# Shaping a nanobody against a bacterial DUF4160 protein

The target was a bacterial protein containing a DUF4160 domain. Its binding site ran along a helix bearing both charged and hydrophobic side chains, and extended onto a neighboring strand and loop.

Target sequence: MPTILNINGFRFVIWPSDHEPPHVHVFKGKGEAKVYIGSGEMAPSFVLIHDLTKREARQIWDIVAEHQNQLLNAWEGIHGNLDN

Starting nanobody (VHH): QVQLQESGGGLVQAGGSLRLSCVASGRSISDDAMVWFRQAPGKERKFVAAIGETVTRYAESVKGRFTISRDNAKNTVHLQMNSLKPEDTAVYYCHSLDFDTLEEYWGKGTQVTVSS

Computed backbone of the complex, before any changes:
């Protein structure tokens, strides 16, 4: 399970079996979120949030937005060759 | 109940500036991600800019020209639009996502028209 980022106790994971659109799974304790990463043409957005506080969700959104290019690059590296 | 109200649109010549405001009522937006979208006639609604707590993102077509900001004390988000071009002509929509419930709220939009 490749952890892409570990920030403020949040683990950001991209699974090889995941499919478009590009997204990241986020874990902290029992908490979990799934976030569409977005792009230069789309802001990050939550798909689900479980057992996370409003403050934690806000932090996750900011981290995904700030690291958007890094997360997209990781997505491409894991799911690569979609471009040819 | 919960409402987002955009203002500040209008007609401006190319190269000009406008400042859009989005005032929320019925709930606080201080914990929300706030996003501006725009929709040109006959086109799909497109992302313009987003702001979380402190982090901002911009569509490539507006980078360096548009600035998103928020004033949580006034429950307001702004979009400062500089160096406007005719292709910026659109209805601009304010959008919020409630991180607690994942409910989305949309304003009714404000028209921006940029003449050449």

All structures and effects on binding described here were computed by a structure prediction model, and none was measured at the bench. Numbering is sequential along each chain and follows no antibody scheme.

At the start, the binder's CDR1 faced target Lys54 and Arg58, while CDR2 followed the helix past Trp61 and Asp62. CDR3 covered target Phe46, and the framework met the target loop around Met42.

## CDR2 and the helix around target Asp62

Trial 1 made G52S and E53D in CDR2. Gly52 had grazed target Trp61 and Asp62, while Glu53 had a salt bridge to Arg58 and a backbone hydrogen bond to Asp62. The pair ranked lower than the start. Ser52 rested on Trp61 and hydrogen-bonded to Asp62, and Asp53 kept the salt bridge, but binder residues 53 and 54 lost their backbone bonds to Asp62. Even a small side chain may have displaced the loop.

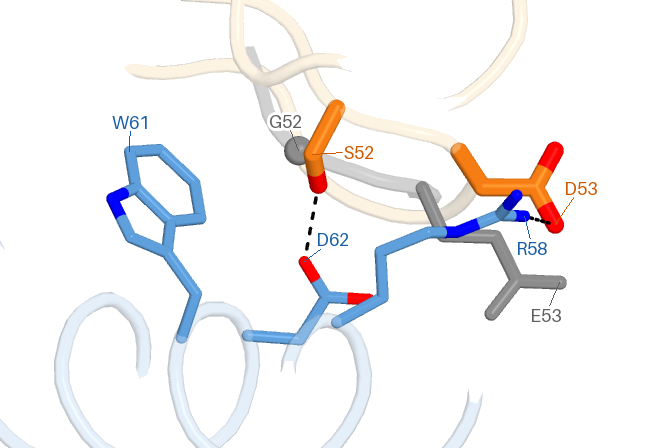
G52S and E53D are shown beside target Arg58, Trp61 and Asp62, with old side chains gray, new ones orange and target residues blue. The close-ups each come from a single predicted structure, whose polar contacts are dashed; the text follows the consensus of the predictions, so the two can differ.

Trial 2 combined G52L at that glycine with D31N in CDR1, where Asp31 had formed salt bridges with target Lys54 and Arg58. The calculation strongly disfavored it. No reliable pose emerged, so crowding by leucine and the loss of a charge remained only possible causes.

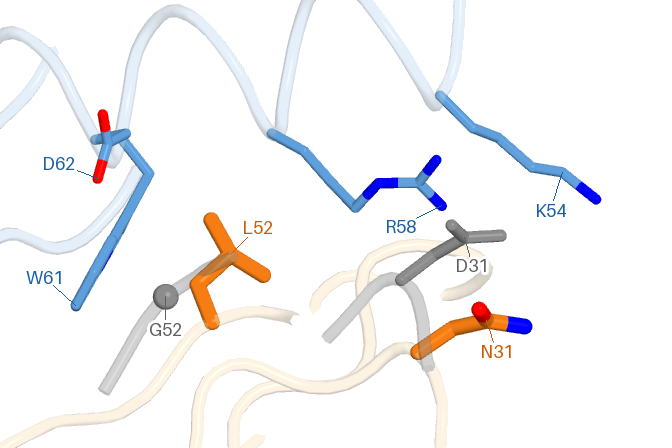
D31N and G52L appear with target Lys54, Arg58, Trp61 and Asp62.

Trial 3 paired G52S with L97F in CDR3, where Leu97 had leaned on target Phe46. It ranked lower. Phe97 kept that contact, and Ser52 again bonded to target Asp62 while the neighboring backbone bonds disappeared. The repeated pattern cast suspicion on serine.

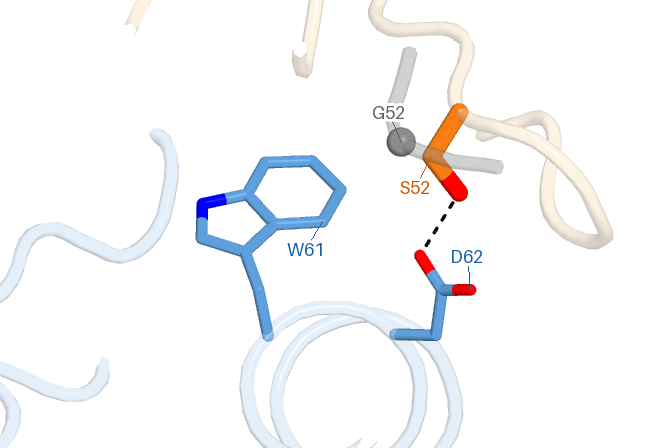
G52S is drawn beside target Trp61 and Asp62.

Trial 4 joined E53D, shortening the acid paired with target Arg58, to V55A. Val55 had touched target Asp62, Ala65 and Glu66. This design ranked higher, and both edits were carried forward. Asp53 lay against Arg58, while Ala55 gave up Ala65 but gained a backbone hydrogen bond to Asp62. Smaller side chains plausibly let the loop settle against the helix.

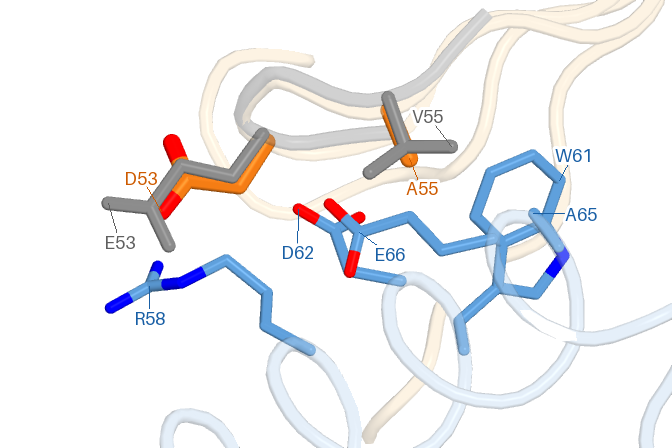
E53D and V55A face target Arg58, Asp62, Ala65 and Glu66.

Trial 5 made A55V, replacing the alanine against target Asp62 and Glu66, and E104Q, at a CDR3 residue with no lasting target contact. The result was predicted to bind more weakly than the best design so far. Val55 regained target Ala65 and kept the backbone bond, and Gln104 stayed clear of the target, so the contacts did not explain the drop.

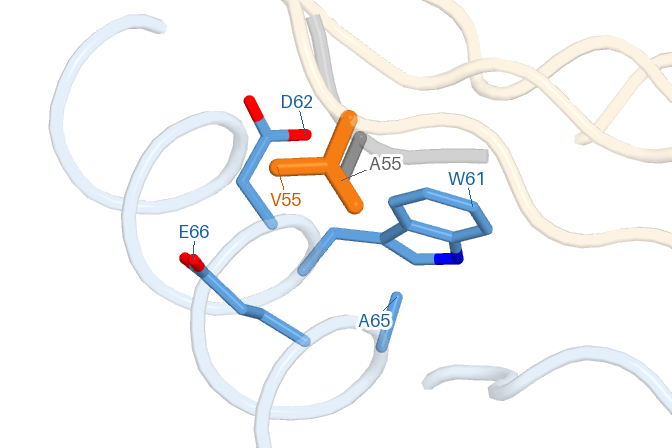
A55V is shown with target Asp62, Ala65 and Glu66.

## Around target Trp61 and Arg58

Trial 6 introduced D53L and F99L. Asp53 had met target Arg58 and Asp62, and Phe99 in CDR3 had nestled among target Phe46, Ala57, Arg58 and Trp61. The calculation disfavored the pair. Leu53 kept the packing and backbone bond, whereas Leu99 reached target Lys54 but lost Arg58 and Trp61. A broad aromatic ring probably spanned this patch better, though removing the acid at 53 could also have mattered.

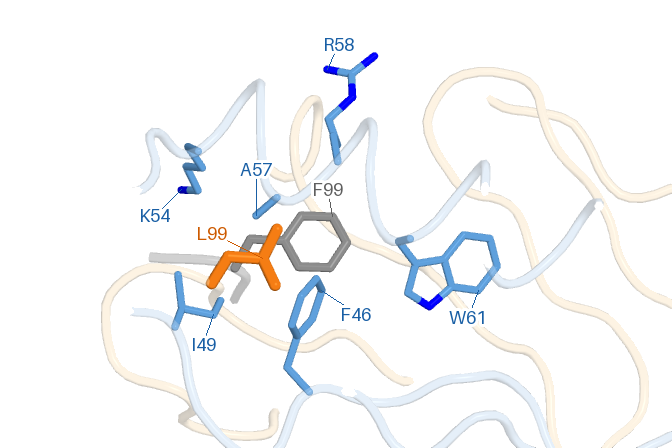
F99L sits among target Phe46, Lys54, Ala57, Arg58 and Trp61.

Trial 7 combined A55V, beside target Asp62 and Glu66, with R57L in CDR2. Arg57 had touched target Ala65 and hydrogen-bonded to Gln68. The ranking was essentially unchanged, and neither edit was kept. Val55 gained Ala65 but lost its backbone bond, while Leu57 contacted target Pro44 and Ala65. That nonpolar contact may have offset a cost from valine.

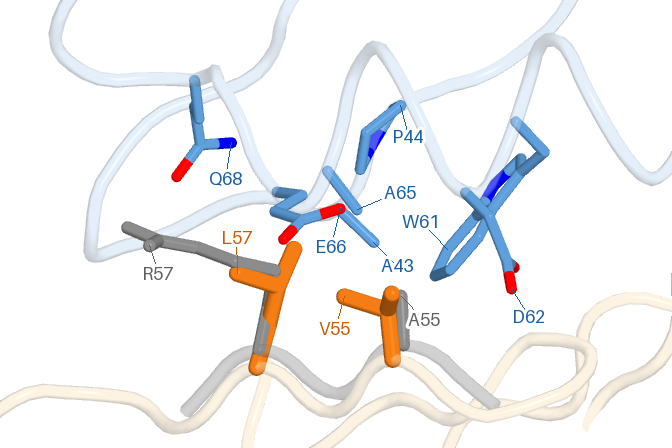
A55V and R57L appear near target Pro44, Asp62, Ala65 and Gln68.

Trial 8 made A33L in CDR1 and D100E in CDR3. Ala33 had rested on target Trp61, and Asp100 had formed a salt bridge with target Lys54. The design was predicted to bind more tightly and became the best design so far. Leu33 stayed on Trp61, Glu100 touched Lys54 without the salt bridge, and framework Glu60 gained a backbone-to-backbone hydrogen bond with target Gly40. Leucine may have covered the indole ring more fully, but neither edit was tested alone.

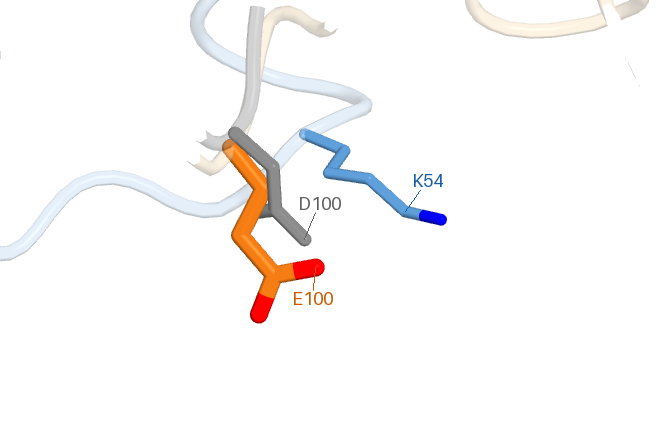
D100E is drawn next to target Lys54.

Trial 9 applied L33A and A55V, at the residues facing target Trp61 and the Asp62 and Glu66 pair, respectively. It ranked far lower. Ala33 still reached Trp61, but the backbone bonds from binder residue 55 to Asp62 and from binder Glu60 to target Gly40 were gone. Less bulk at 33 and more at 55 may have shifted how the whole binder sat.

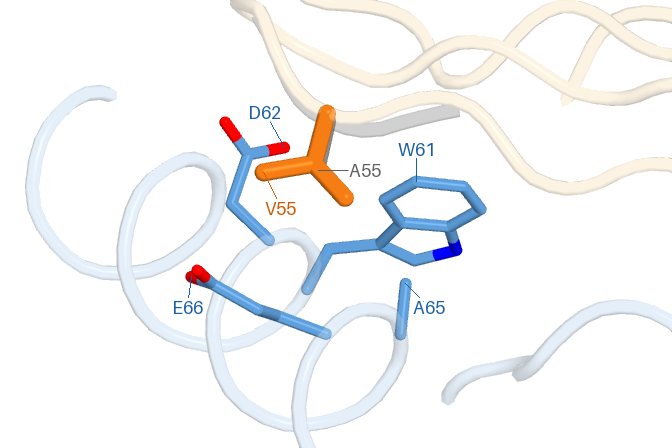
A55V lies alongside target Trp61, Asp62, Ala65 and Glu66.

Trial 10 tested L33Q and D53T. Leu33 had covered target Trp61, and Asp53 by then both touched target Arg58 and formed a salt bridge with it. The calculation strongly disfavored the combination. Gln33 kept contact with Trp61 and added a hydrogen bond, while Thr53 retained only the backbone bond to target Asp62. The new polar bond apparently could not make up for losing both a hydrophobic side chain and a charge pair.

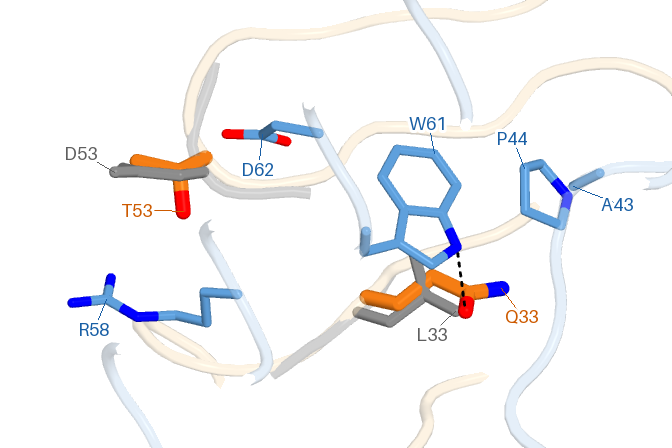
L33Q and D53T are shown with target Arg58, Trp61 and Asp62.

## Target Lys54 and the rim of the site

Trial 11 made D31E and R57A. Asp31 had paired with target Lys54 and Arg58, and Arg57 had reached target Ala65 and Gln68. The calculation favored this design, and both edits were retained. Glu31 lay along both basic residues, keeping a salt bridge only to Arg58, while Ala57 merely brushed target Pro44 and Trp61. The longer acid may have fitted better, and the bond to Gln68 appeared dispensable.

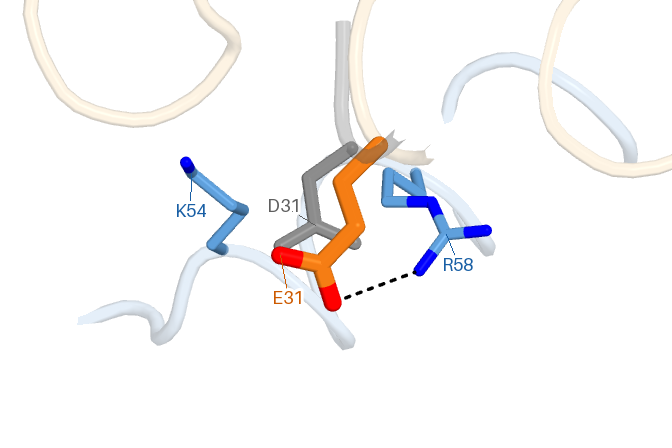
D31E faces target Lys54 and Arg58.

Trial 12 combined A59L in CDR2 with D98W in CDR3. Ala59 had skimmed target Gly40, and Asp98 had a salt bridge to target Lys54. The variant ranked lower. Leu59 met target Glu41, which gained a salt bridge to binder Lys46 but lost binder Phe47. Trp98 scarcely reached Lys54, and binder Asp53 lost its bridge to target Arg58. The charge pairs lost along the helix were a likely cost.

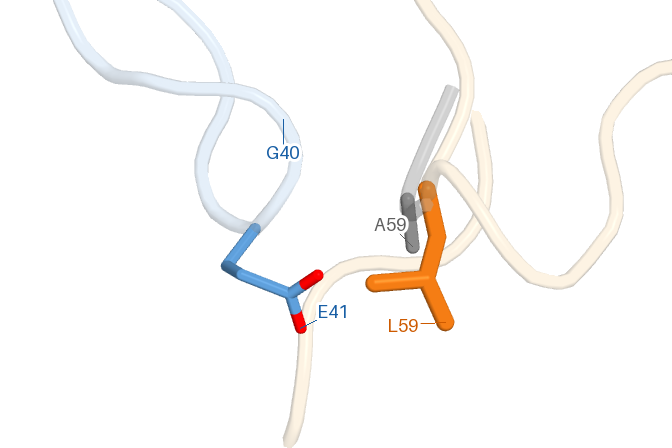
A59L appears beside target Gly40 and Glu41.

Trial 13 introduced G52L and E100P, where Gly52 had sat just off target Trp61 and Asp62 and Glu100 had touched target Lys54. It ranked far lower, and the binder could not be placed with confidence. Leucine may have crowded the helix, while proline may have constrained the CDR3 backbone.

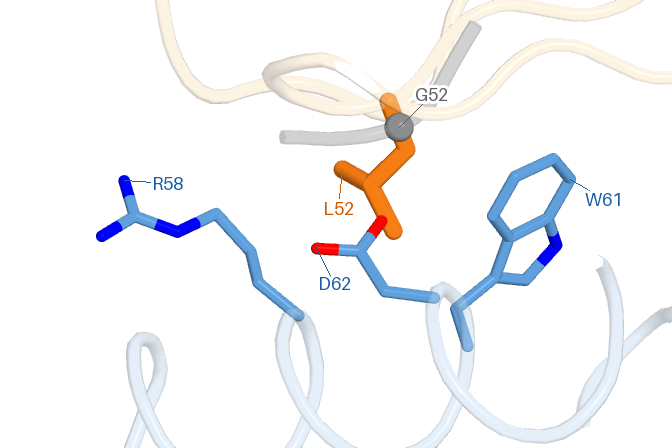
G52L is drawn with target Arg58, Trp61 and Asp62.

Trial 14 made T54K and Y58L in CDR2. Thr54 had hydrogen-bonded to target Asp62 through both backbone and side chain, and Tyr58 had grazed target Gly40. Predicted binding was about the same, and the edits were not kept. Lys54 preserved the backbone bond, and Leu58 had no lasting contact, suggesting that neither the threonine hydroxyl nor the tyrosine ring was essential.

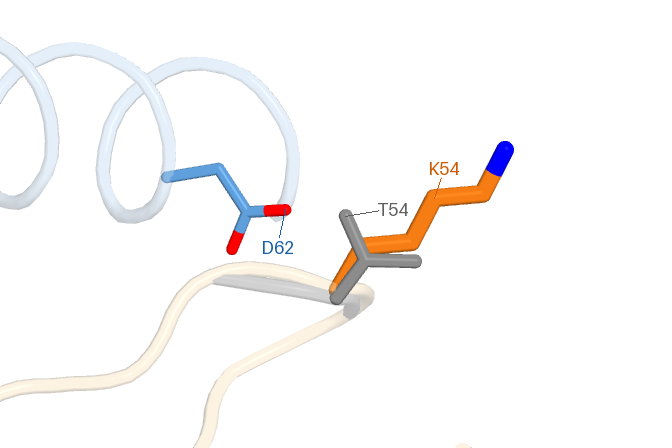
T54K sits next to target Asp62.

Trial 15 paired S30N in CDR1 with D98N. Ser30 had lightly touched target Arg58, and Asp98 had paired with target Lys54. The design was predicted to bind more weakly. Neither asparagine held a steady contact. Because asparagine has roughly the shape of aspartate without the charge, this supported a role for the salt bridge, although S30N could have contributed.

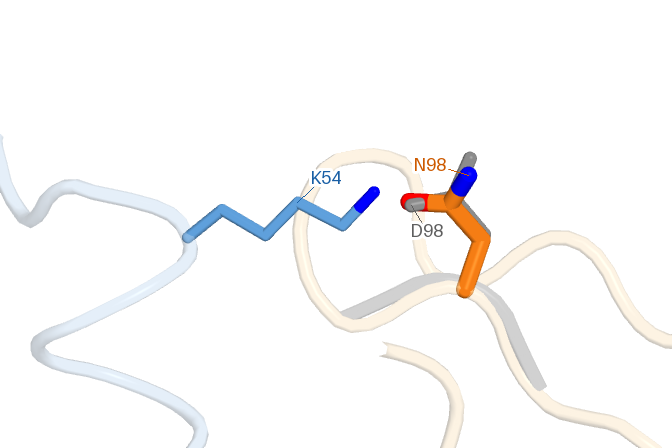
D98N is shown near target Lys54.

## CDR2 and its neighbors

Trial 16 combined G52L with T56G. Gly52 had made only glancing contact with target Trp61 and Asp62, as had Thr56 with target Ala65. The calculation strongly disfavored it. Gly56 remained marginal, while Leu52 pressed against target Arg58 and Trp61 and made a backbone bond to Arg58. Binder Glu31 and Asp98 lost their salt bridges, although Glu100 gained one with target Lys54. Bulk at 52 seemed to buy local contact by disturbing the surrounding interface.

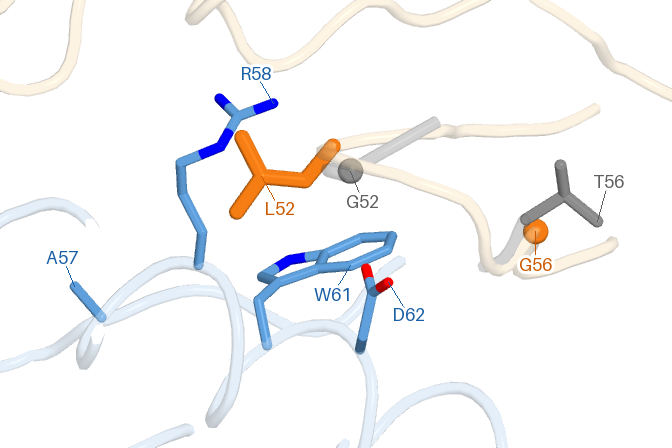
G52L and T56G appear with target Ala57, Arg58, Trp61 and Asp62.

Trial 17 made A55G and Y58R. Ala55 had rested against target Asp62 and Glu66, and Tyr58 had skimmed target Gly40. The pair ranked lower. Gly55 kept the backbone bond but lost the packing, Arg58 found no steady partner, and binder Leu102 lost target Ile49. The alanine methyl probably filled useful space, and glycine may also have loosened the loop.

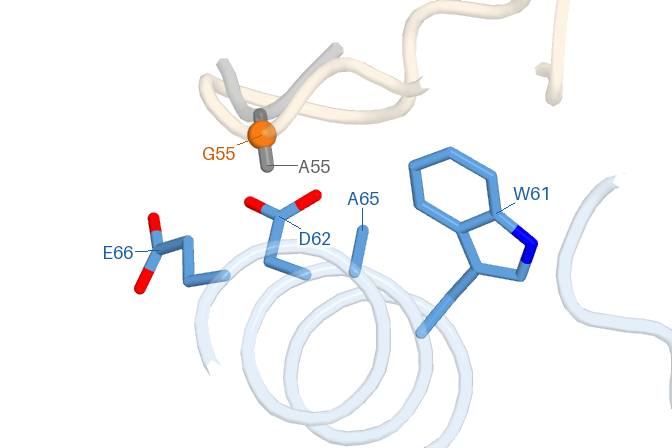
A55G faces target Asp62, Ala65 and Glu66.

Trial 18 tested I51Y and A59L, at residues that had only brushed target Trp61 and Gly40, respectively. It ranked level with the best design so far, which stayed in place. Tyr51 made no lasting contact, and target Glu41 again traded binder Phe47 for Leu59 and Lys46. That exchange looked roughly neutral, making D98W the likelier cause of the drop in trial 12.

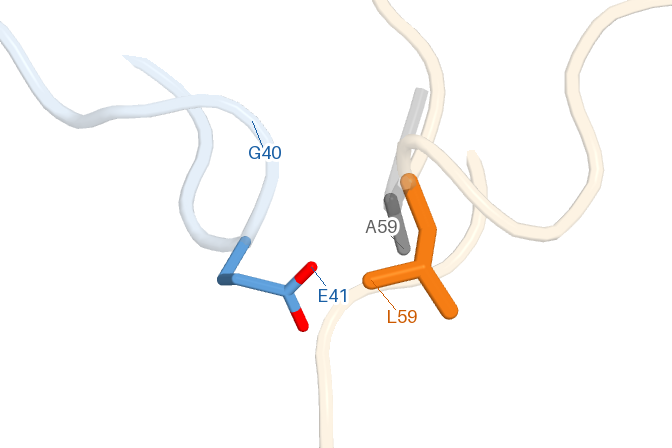
A59L is drawn by target Gly40 and Glu41.

Trial 19 introduced E31S and I51L. Glu31 had touched target Lys54 and formed a salt bridge with Arg58, while Ile51 had grazed target Trp61. The calculation showed no clear preference, and neither edit was adopted. Ser31 still touched Arg58, and Leu51 remained peripheral. The charge at 31 seemed expendable here, perhaps because binder Asp53 and Asp98 already served those basic residues.

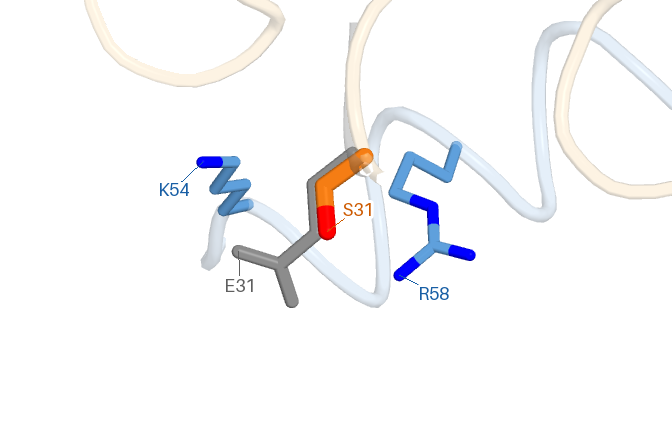
E31S is shown beside target Lys54 and Arg58.

## The interface as a whole

The best design overall came from trial 11 and carried D31E, A33L, E53D, V55A, R57A and D100E. It ranked far higher than the start, and its interface was predicted with confidence.

Final sequence: QVQLQESGGGLVQAGGSLRLSCVASGRSISEDLMVWFRQAPGKERKFVAAIGDTATAYAESVKGRFTISRDNAKNTVHLQMNSLKPEDTAVYYCHSLDFETLEEYWGKGTQVTVSS

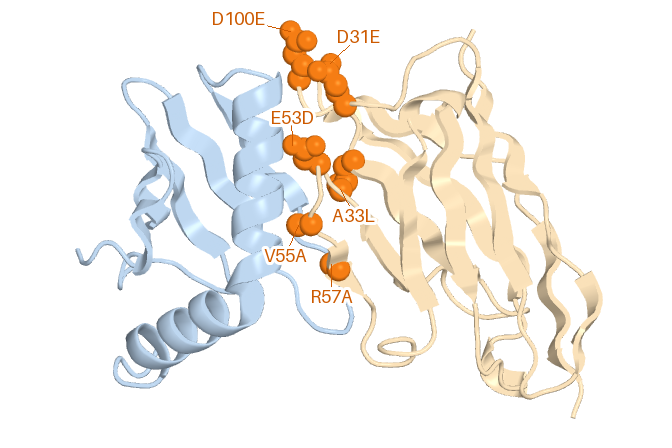
The whole final complex is shown with the target pale blue, the binder pale orange and side chains that differ from the start as orange spheres.

Since every trial changed two residues, preferences at single positions remained inferences. The predictions favored a hydrophobic center, with binder Leu33 and Ala50 on target Trp61, aromatic Phe99 spanning Trp61 and Phe46, and Leu102 on target Phe46 and Ile49. Framework Phe47 covered the target loop, although it was never varied, nor were Ala50 and Leu102.

Around that center, the predictions favored acids at binder positions 53 and 98, facing target Arg58 and Lys54, with more latitude at 31 and 57. They also favored a compact CDR2 that offered its backbone to target Asp62, with glycine at 52 and alanine at 55. The changes to avoid, as modelled, were smaller or polar replacements for Leu33, loss of the ring at 99, removal of the acids at 53 or 98, and above all added bulk at 52.